User: The target is a DUF4232 domain-containing protein from Streptomyces, possibly just one domain of it.

Target sequence: MNYMVLEVNNHAGVDCNMPGFPRLRFDDAQAATPVYEDSKPQAVVTLAPGETAYAAIRTSSADGSGQNGYKATSLEVFLEGSDDSKSVELPGGSVYIDENAQVTYWQSDLSNALD

Starting minibinder: DEAEELIEELLDAFAERMKEAGGFLALTISLYDEDDDEYVYIFIFEQKDENGNTLWATAALTFDEDDSEEEIEEAFEEAAEELLELFEEAKKKQ

In silico complex, binder last:
Amino acid sequence: MNYMVLEVNNHAGVDCNMPGFPRLRFDDAQAATPVYEDSKPQAVVTLAPGETAYAAIRTSSADGSGQNGYKATSLEVFLEGSDDSKSVELPGGSVYIDENAQVTYWQSDLSNALD
Amino acid sequence: DEAEELIEELLDAFAERMKEAGGFLALTISLYDEDDDEYVYIFIFEQKDENGNTLWATAALTFDEDDSEEEIEEAFEEAAEELLELFEEAKKKQ
């Protein structure tokens, strides 16, 4: 598999708007992971209390054609509504990343995130 | 998904414990790869100080599908200890 899923669940008692896409950075990359523009939803996702939004993270080209790949060990996630971030270890300890890595816009269901 | 059911149950208890300390779970973020047997979570809590200002505290946990019930419980206990320390530090900066 060459993708991961990012889910966010709204536990607050009010609606949470999810505009745009997750702001992510692998290891010490100089820029955030680029967005897949064709995944832009027709309307901004809004989460009522208890609802979940989804984004897919492509880590590499599925056919192995990507260049400059490496094994990343961490992912910095920039927190919703804050300038703060939280770095986490990637699932499985490391994930192969190439220059084609992309993240989708927030989606209201998983199938839209996975294409 | 027996592990996901256990995590949800422990999350409820964890959130209740933090609520007793004045922290309220606002967001849960999870990251996973279907081919890997690990799940990564970020829990985002808010806390109100004496003046009503909102303070944010976060904890991150990683679980393996093969983790025992005891190991998963220990991960939540470690997260609780970390967050309670953060809540105490926030109080001292008033």

Expert: All structures and binding outcomes here are computed predictions, not measurements.

User: The first round changes the binder by T28V, L31M, E34A and D36K. Thr28 hydrogen-bonds to the target's Asn9 and His11, Leu31 rests against its Met4, Leu6 and Pro91, Glu34 grazes Met1 and Tyr3, and Asp36 meets Pro91. Help, hindrance or neither?

Expert: A large predicted hindrance, with no reliable bound structure. Valine cannot make threonine's side-chain hydrogen bond, but any of these changes could be responsible. The starting design remains the parent.

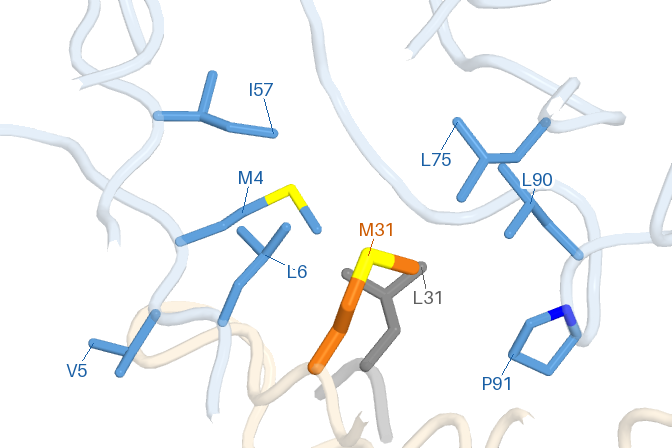
L31M near the target's Met4, Leu6 and Pro91, with the old side chain gray, the new one orange and target residues blue. Throughout, dashed lines are the polar contacts of just the one model drawn; a bond that most other predictions lack is treated as absent in the text.

User: If the binder carries L11M, T28E, D35Q and I42P, does binding strengthen? Leu11 brushes the target's His11, Thr28 bonds to its Asn9 and His11, Asp35 touches Met1, and Ile42 contacts Val77, Lys86 and Val88.

Expert: No, it is predicted to weaken sharply, and the binder cannot be placed with confidence. Proline is one suspect: it lacks a backbone NH and could disrupt the binder's second strand.

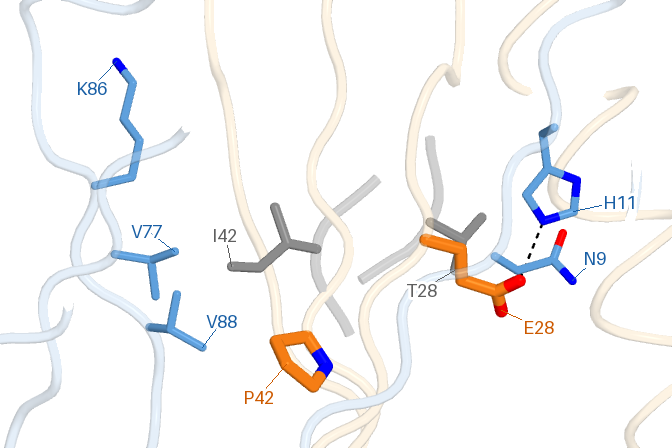
T28E and I42P with the target's Asn9, His11, Val77, Lys86 and Val88.

User: How does binding shift with Y32F and E34W? The binder's Tyr32 pairs backbones with the target's Val5, lies against Val5 and Glu7, and hydrogen-bonds to Glu7. Glu34 skims the target's Met1 and Tyr3.

Expert: It likely weakens greatly, as no dependable complex is predicted. Phenylalanine lacks the hydroxyl to bond with Glu7, though bulky tryptophan in the loop could also be the cause.

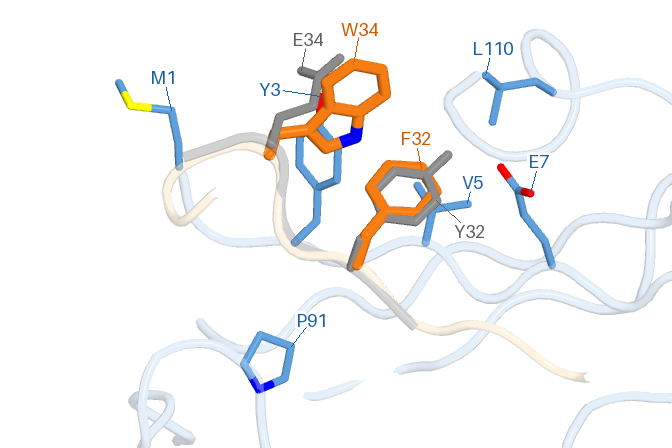
Y32F and E34W with the target's Met1, Tyr3, Val5 and Glu7.

User: What is your verdict on L11I and L31F? The binder's Leu11 only brushes the target's His11, while Leu31 sits against its Met4, Leu6 and Pro91.

Expert: A predicted hindrance. Ile11 still brushes His11, and Phe31 trades Pro91 for the target's Leu75. The binder's Ala26 loses its backbone bond to the target's Ala12, and its Ile42 leaves the target's Val77 and Lys86. Perhaps the larger ring nudges the binder out of place.

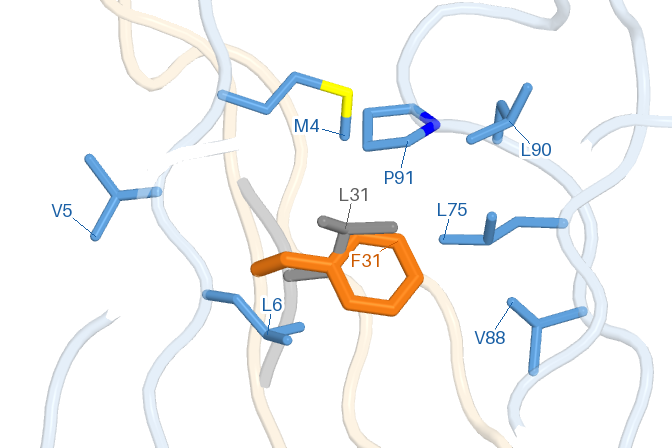
L31F among the target's Met4, Leu6, Leu75 and Pro91.

User: Would L25K, S30N, Y32K and E38S strengthen binding? The binder's Leu25 touches the target's His11. Ser30 pairs with the target's Glu7 backbone, Tyr32 holds Val5 and Glu7, and Glu38 bonds to the Gly92 backbone.

Expert: No, the model expects it to weaken. Asn30, Lys32 and Ser38 keep those backbone bonds, and Lys25 moves to the target's Cys16. Lys32 forms a salt bridge with Glu7 but stops covering Val5, so the charge pair may not make up for the lost ring.

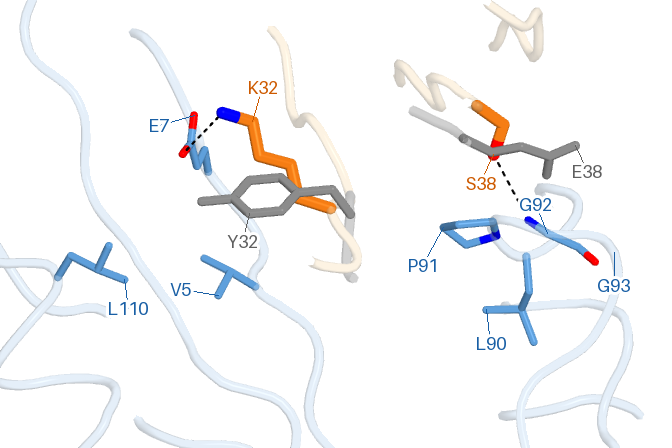
Y32K and E38S with the target's Val5, Glu7 and Gly92.

User: What shift comes with L25Y and E82L? The binder's Leu25 leans on the target's His11, and Glu82, in the second helix, has no lasting target contact.

Expert: Probably a steep drop, with no trustworthy placement predicted. Tyrosine might crowd His11, or leucine might unsettle the helix, but the contacts cannot say.

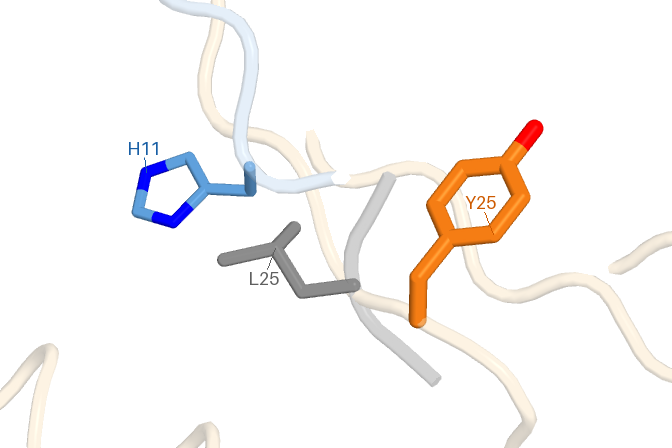
L25Y beside the target's His11, with the variant overlaid on the parent's pose.

User: Do A59P and A60G help or hinder? Both binder alanines lightly touch the target's Lys86, and Ala60 also grazes its Val88.

Expert: They are predicted to hinder severely, leaving the binding position uncertain. Glycine favors strands less than alanine does and may loosen the binder's fourth strand, though the pair is not separated.

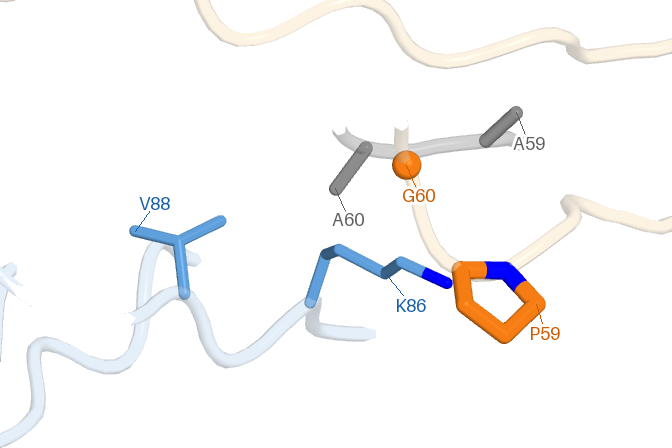
A59P and A60G near the target's Lys86 and Val88, overlaid on the parent's pose.

User: With L31H and E82F, is binding stronger? The binder's Leu31 contacts the target's Met4, Leu6 and Pro91, while Glu82 makes no steady contact.

Expert: No, it is computed to be far weaker, and the binder sits differently. His31 bonds to the target's Tyr3 backbone and touches Met4 and Val95, while Phe82 stays unengaged. A polar ring may suit leucine's hydrophobic site poorly.

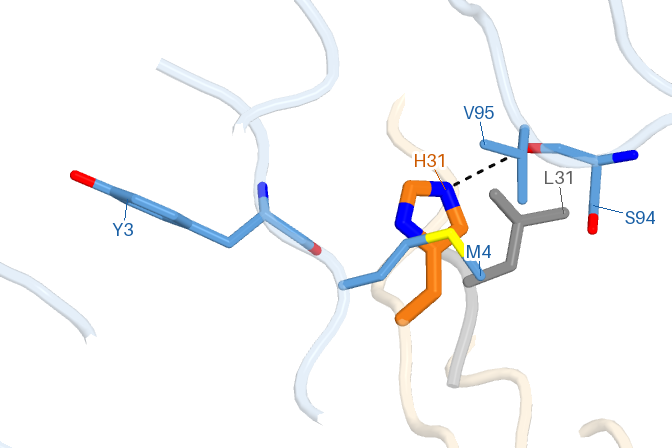
L31H with the target's Tyr3, Met4 and Val95, the parent laid onto the variant's pose.

User: How about L27A, I29F, D35K and A60L? The binder's Leu27 touches the target's Val8, and Ile29 its Leu6 and Val8. Asp35 meets Met1, and Ala60 skims Lys86 and Val88.

Expert: Predicted binding falls a long way, and no credible complex emerges. Shrinking one side chain over Val8 while enlarging the other could spoil the fit, but the remaining changes may contribute.

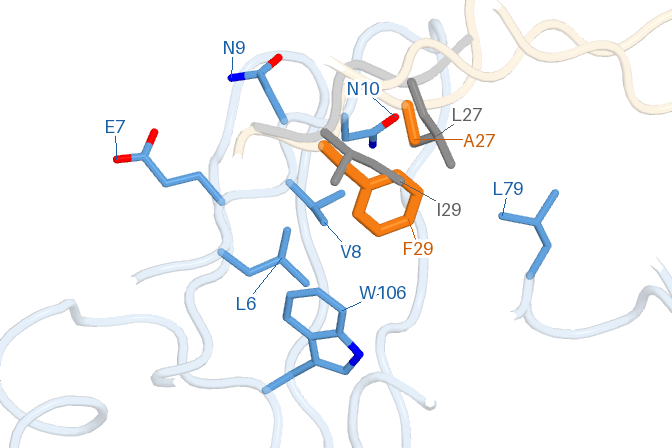
L27A and I29F near the target's Leu6 and Val8.

User: Are L27Q and D33K a help, a hindrance or neither? The binder's Leu27 lies against the target's Val8, and Asp33 against its Met4.

Expert: A predicted help, and this design becomes the parent. Gln27 keeps the Val8 contact. Lys33 keeps Met4, adds the target's Pro91 and Val95, and hydrogen-bonds to the backbone of Pro91 and Ser94. Lysine's long carbon chain plausibly suits the hydrophobic surface while its amine reaches the loop's carbonyls, although Gln27 may share the credit.

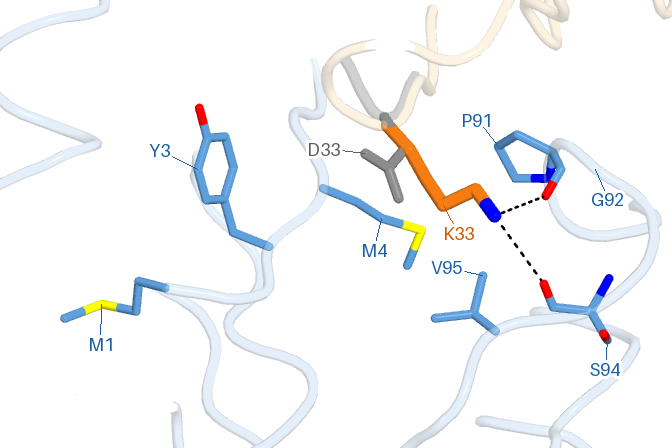
D33K with the target's Met4, Pro91, Ser94 and Val95.

User: If this parent carries A26V and K33I, does binding strengthen? The binder's Ala26 pairs with the backbone of the target's His11 and Ala12, and Lys33 reaches its Met4, Pro91, Ser94 and Val95.

Expert: No, it is expected to weaken greatly. Val26 touches Ala12 but loses that backbone bond, and Ile33 retains only Met4. The binder's Tyr32 also loses its side-chain hold on the target's Val5 and its bond to Glu7. Side chains that branch close to the backbone may fit these strand ends badly.

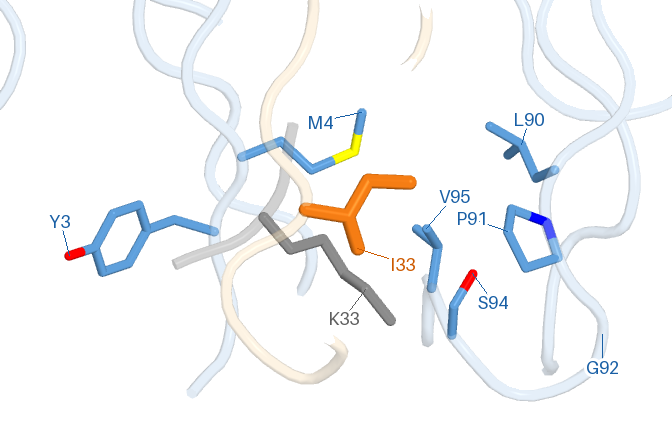
K33I with the target's Met4, Pro91, Ser94 and Val95.

User: Which way does binding go with I29E and A59I? The binder's Ile29 nestles against the target's Leu6 and Val8, and Ala59 grazes its Lys86.

Expert: Likely far down, since the prediction gives no convincing arrangement. Burying a carboxylate among hydrophobic side chains is costly, which makes Glu29 the likelier cause.

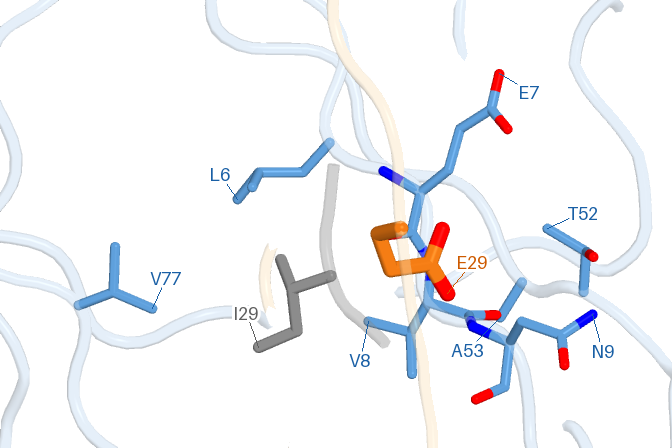
I29E near the target's Leu6 and Val8, overlaid on the parent's pose.

User: Your verdict on Y32L and A60Y? The binder's Tyr32 engages the target's Val5 and Glu7, and Ala60 now rests on its Lys86.

Expert: A hindrance, as modelled. Leu32 keeps only the backbone pairing with Val5. Tyr60 touches the target's Lys86 and Val88, and the binder's Ser30 gains a bond to Glu7, but these apparently cannot replace Tyr32's ring and hydroxyl.

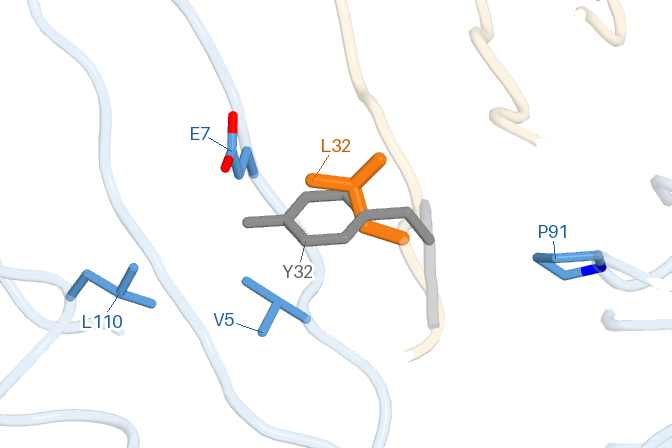
Y32L beside the target's Val5 and Glu7.

User: Would S30F and K33M make binding stronger? The binder's Ser30 pairs with the target's Glu7 backbone. Lys33 touches its Met4, Pro91 and Val95 and bonds to the Pro91 and Ser94 backbone.

Expert: No, predicted binding stays about the same, so the parent is kept. Phe30 preserves the pairing and leans on Glu7. Met33 holds Met4 and Val95 without the hydrogen bonds. A long, flexible chain may be enough there, or Phe30 and new packing elsewhere may offset a loss.

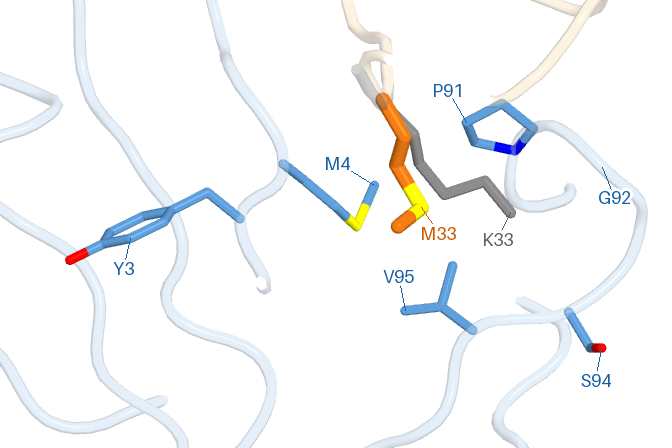
K33M with the target's Met4, Pro91, Ser94 and Val95.

User: How does binding respond to S30N, L31N, Y32Q and E34D? The binder's Ser30 pairs with the target's Glu7, Leu31 contacts its Met4, Leu6 and Pro91, Tyr32 holds Val5 and Glu7, and Glu34 hydrogen-bonds to Tyr3.

Expert: It probably weakens drastically, with no settled complex predicted. Swapping both leucine and tyrosine for polar amides likely strips hydrophobic packing from the binder's first strand.

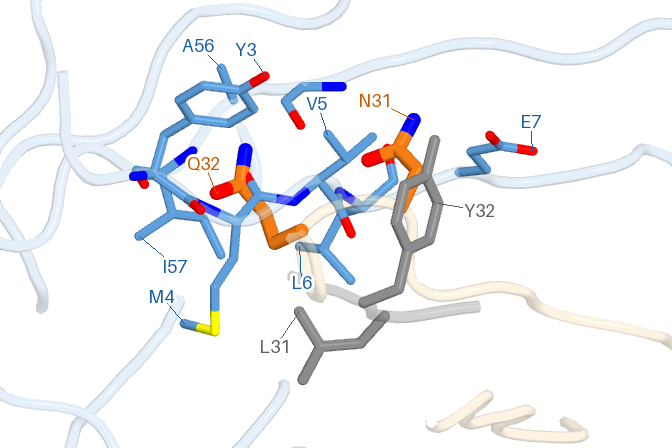
L31N and Y32Q near the target's Met4, Val5, Leu6 and Glu7, overlaid on the parent's pose.

User: Do S30R, L31I, A59P and F63Y help or hinder? The binder's Ser30 pairs with the target's Glu7, and Leu31 meets its Met4, Leu6 and Pro91. Ala59 brushes Lys86, and Phe63 has no steady contact.

Expert: They are predicted to help, giving a new parent. Arg30 keeps the pairing, lies along Glu7 and forms a salt bridge with it. Ile31 contacts the target's Leu75 and Pro91. Pro59 still brushes Lys86, and Tyr63 stays clear. The binder's Thr58 gains a backbone hydrogen bond to Lys86, while its Thr28 loses the bond to the target's His11.

Charge pairing and a strand-favoring isoleucine are plausible contributors, though neither is isolated. A59P also appears alongside A60G in a poorly scoring round, so proline itself is evidently tolerable in this loop.

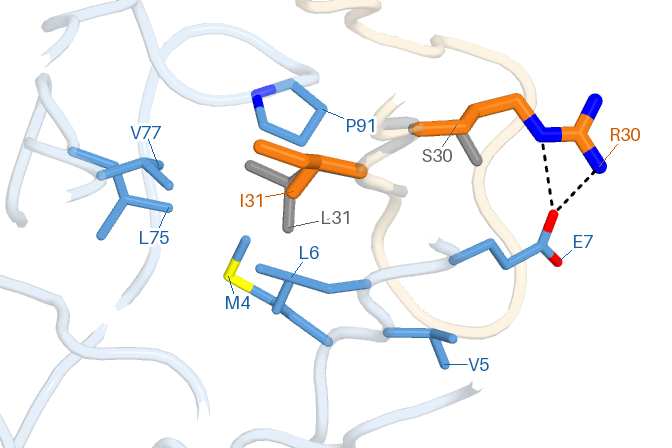
S30R and L31I with the target's Glu7, Leu75 and Pro91.

User: Does adding A26L and T28V strengthen binding? The binder's Ala26 pairs backbones with the target's His11 and Ala12, and Thr28 with its Asn9.

Expert: No, it is predicted to weaken. Those pairings survive, but the binder's Ile29 leaves the target's Val8, and its Ile31 leaves the target's Leu75. The strand may settle a little differently; the contacts do not show why.

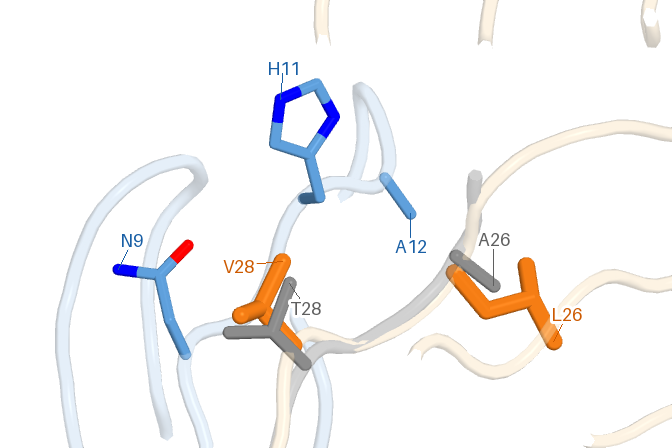
A26L and T28V with the target's Asn9, His11 and Ala12.

User: What shift follows D12E and L61D? The binder's Asp12 grazes the target's His11, and Leu61, in the fourth strand, has no persistent target contact.

Expert: Likely a large weakening, by the prediction. Glu12 drifts from His11, and Asp61 forms a salt bridge with the target's Lys86. However, the binder's Thr58 loses the target's Leu79 and its backbone bond to Lys86, and the binder's Glu38 stops resting on the target's Pro91. Aspartate favors strands poorly and may distort the sheet.

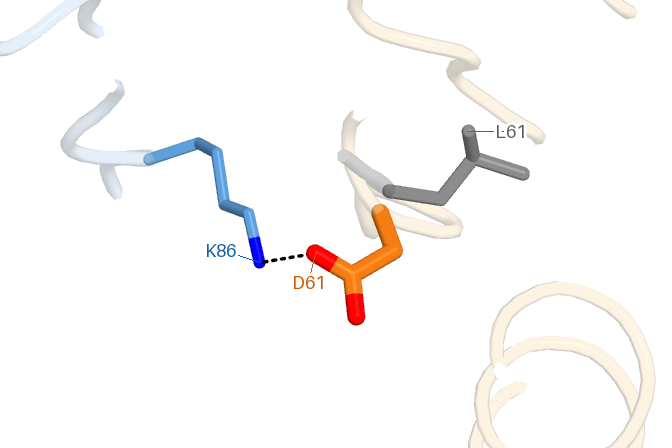
L61D with the target's Lys86, the parent laid onto the variant's pose.

User: Which design is best overall?

Expert: The parent carrying L27Q, S30R, L31I, D33K, A59P and F63Y. It is predicted to bind far better than the start, with a confidently modelled interface.

Final sequence: DEAEELIEELLDAFAERMKEAGGFLAQTIRIYKEDDDEYVYIFIFEQKDENGNTLWATPALTYDEDDSEEEIEEAFEEAAEELLELFEEAKKKQ

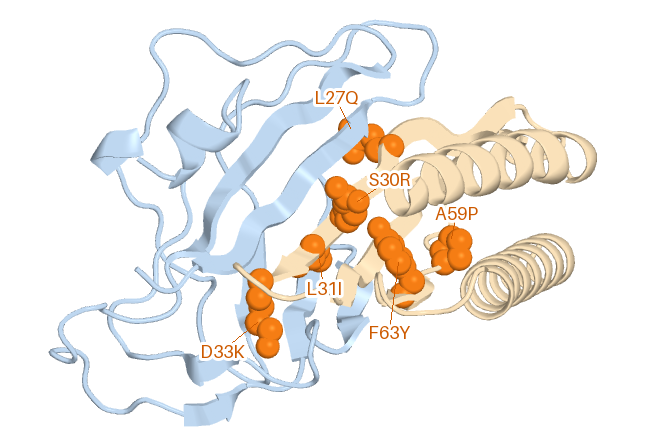
The final complex, with the target pale blue, the binder pale orange and side chains differing from the start as orange spheres.

User: What does this target want from a binder?

Expert: The predictions favor a strand, binder positions 26 to 34, pairing with the target's backbone from Tyr3 to Ala12. Along it they favor small Ala26, Thr28 and compact hydrophobics at 29 and 31, facing the target's Val8, Leu75 and Pro91. Arg30 and Tyr32 engage the target's Glu7, with the tyrosine also covering its Val5. Position 33 seems to suit a long, flexible chain, with lysine reaching the target's Pro91 and Ser94 backbone.

Beside that strand, the binder's Val40 and Ile42 supply hydrophobic contact around the target's Val77, Val88 and Pro91, while the binder's Thr58 and Glu82 engage the target's Lys86.

The predictions disfavor replacing the binder's Tyr32, enlarging Ala26, placing rings or polar groups at 29 or 31, and putting proline, glycine or aspartate at strand positions 42, 60 and 61, respectively. A new salt bridge does not ensure a predicted gain when packing is lost. Since every round combines changes, these individual preferences remain inferences.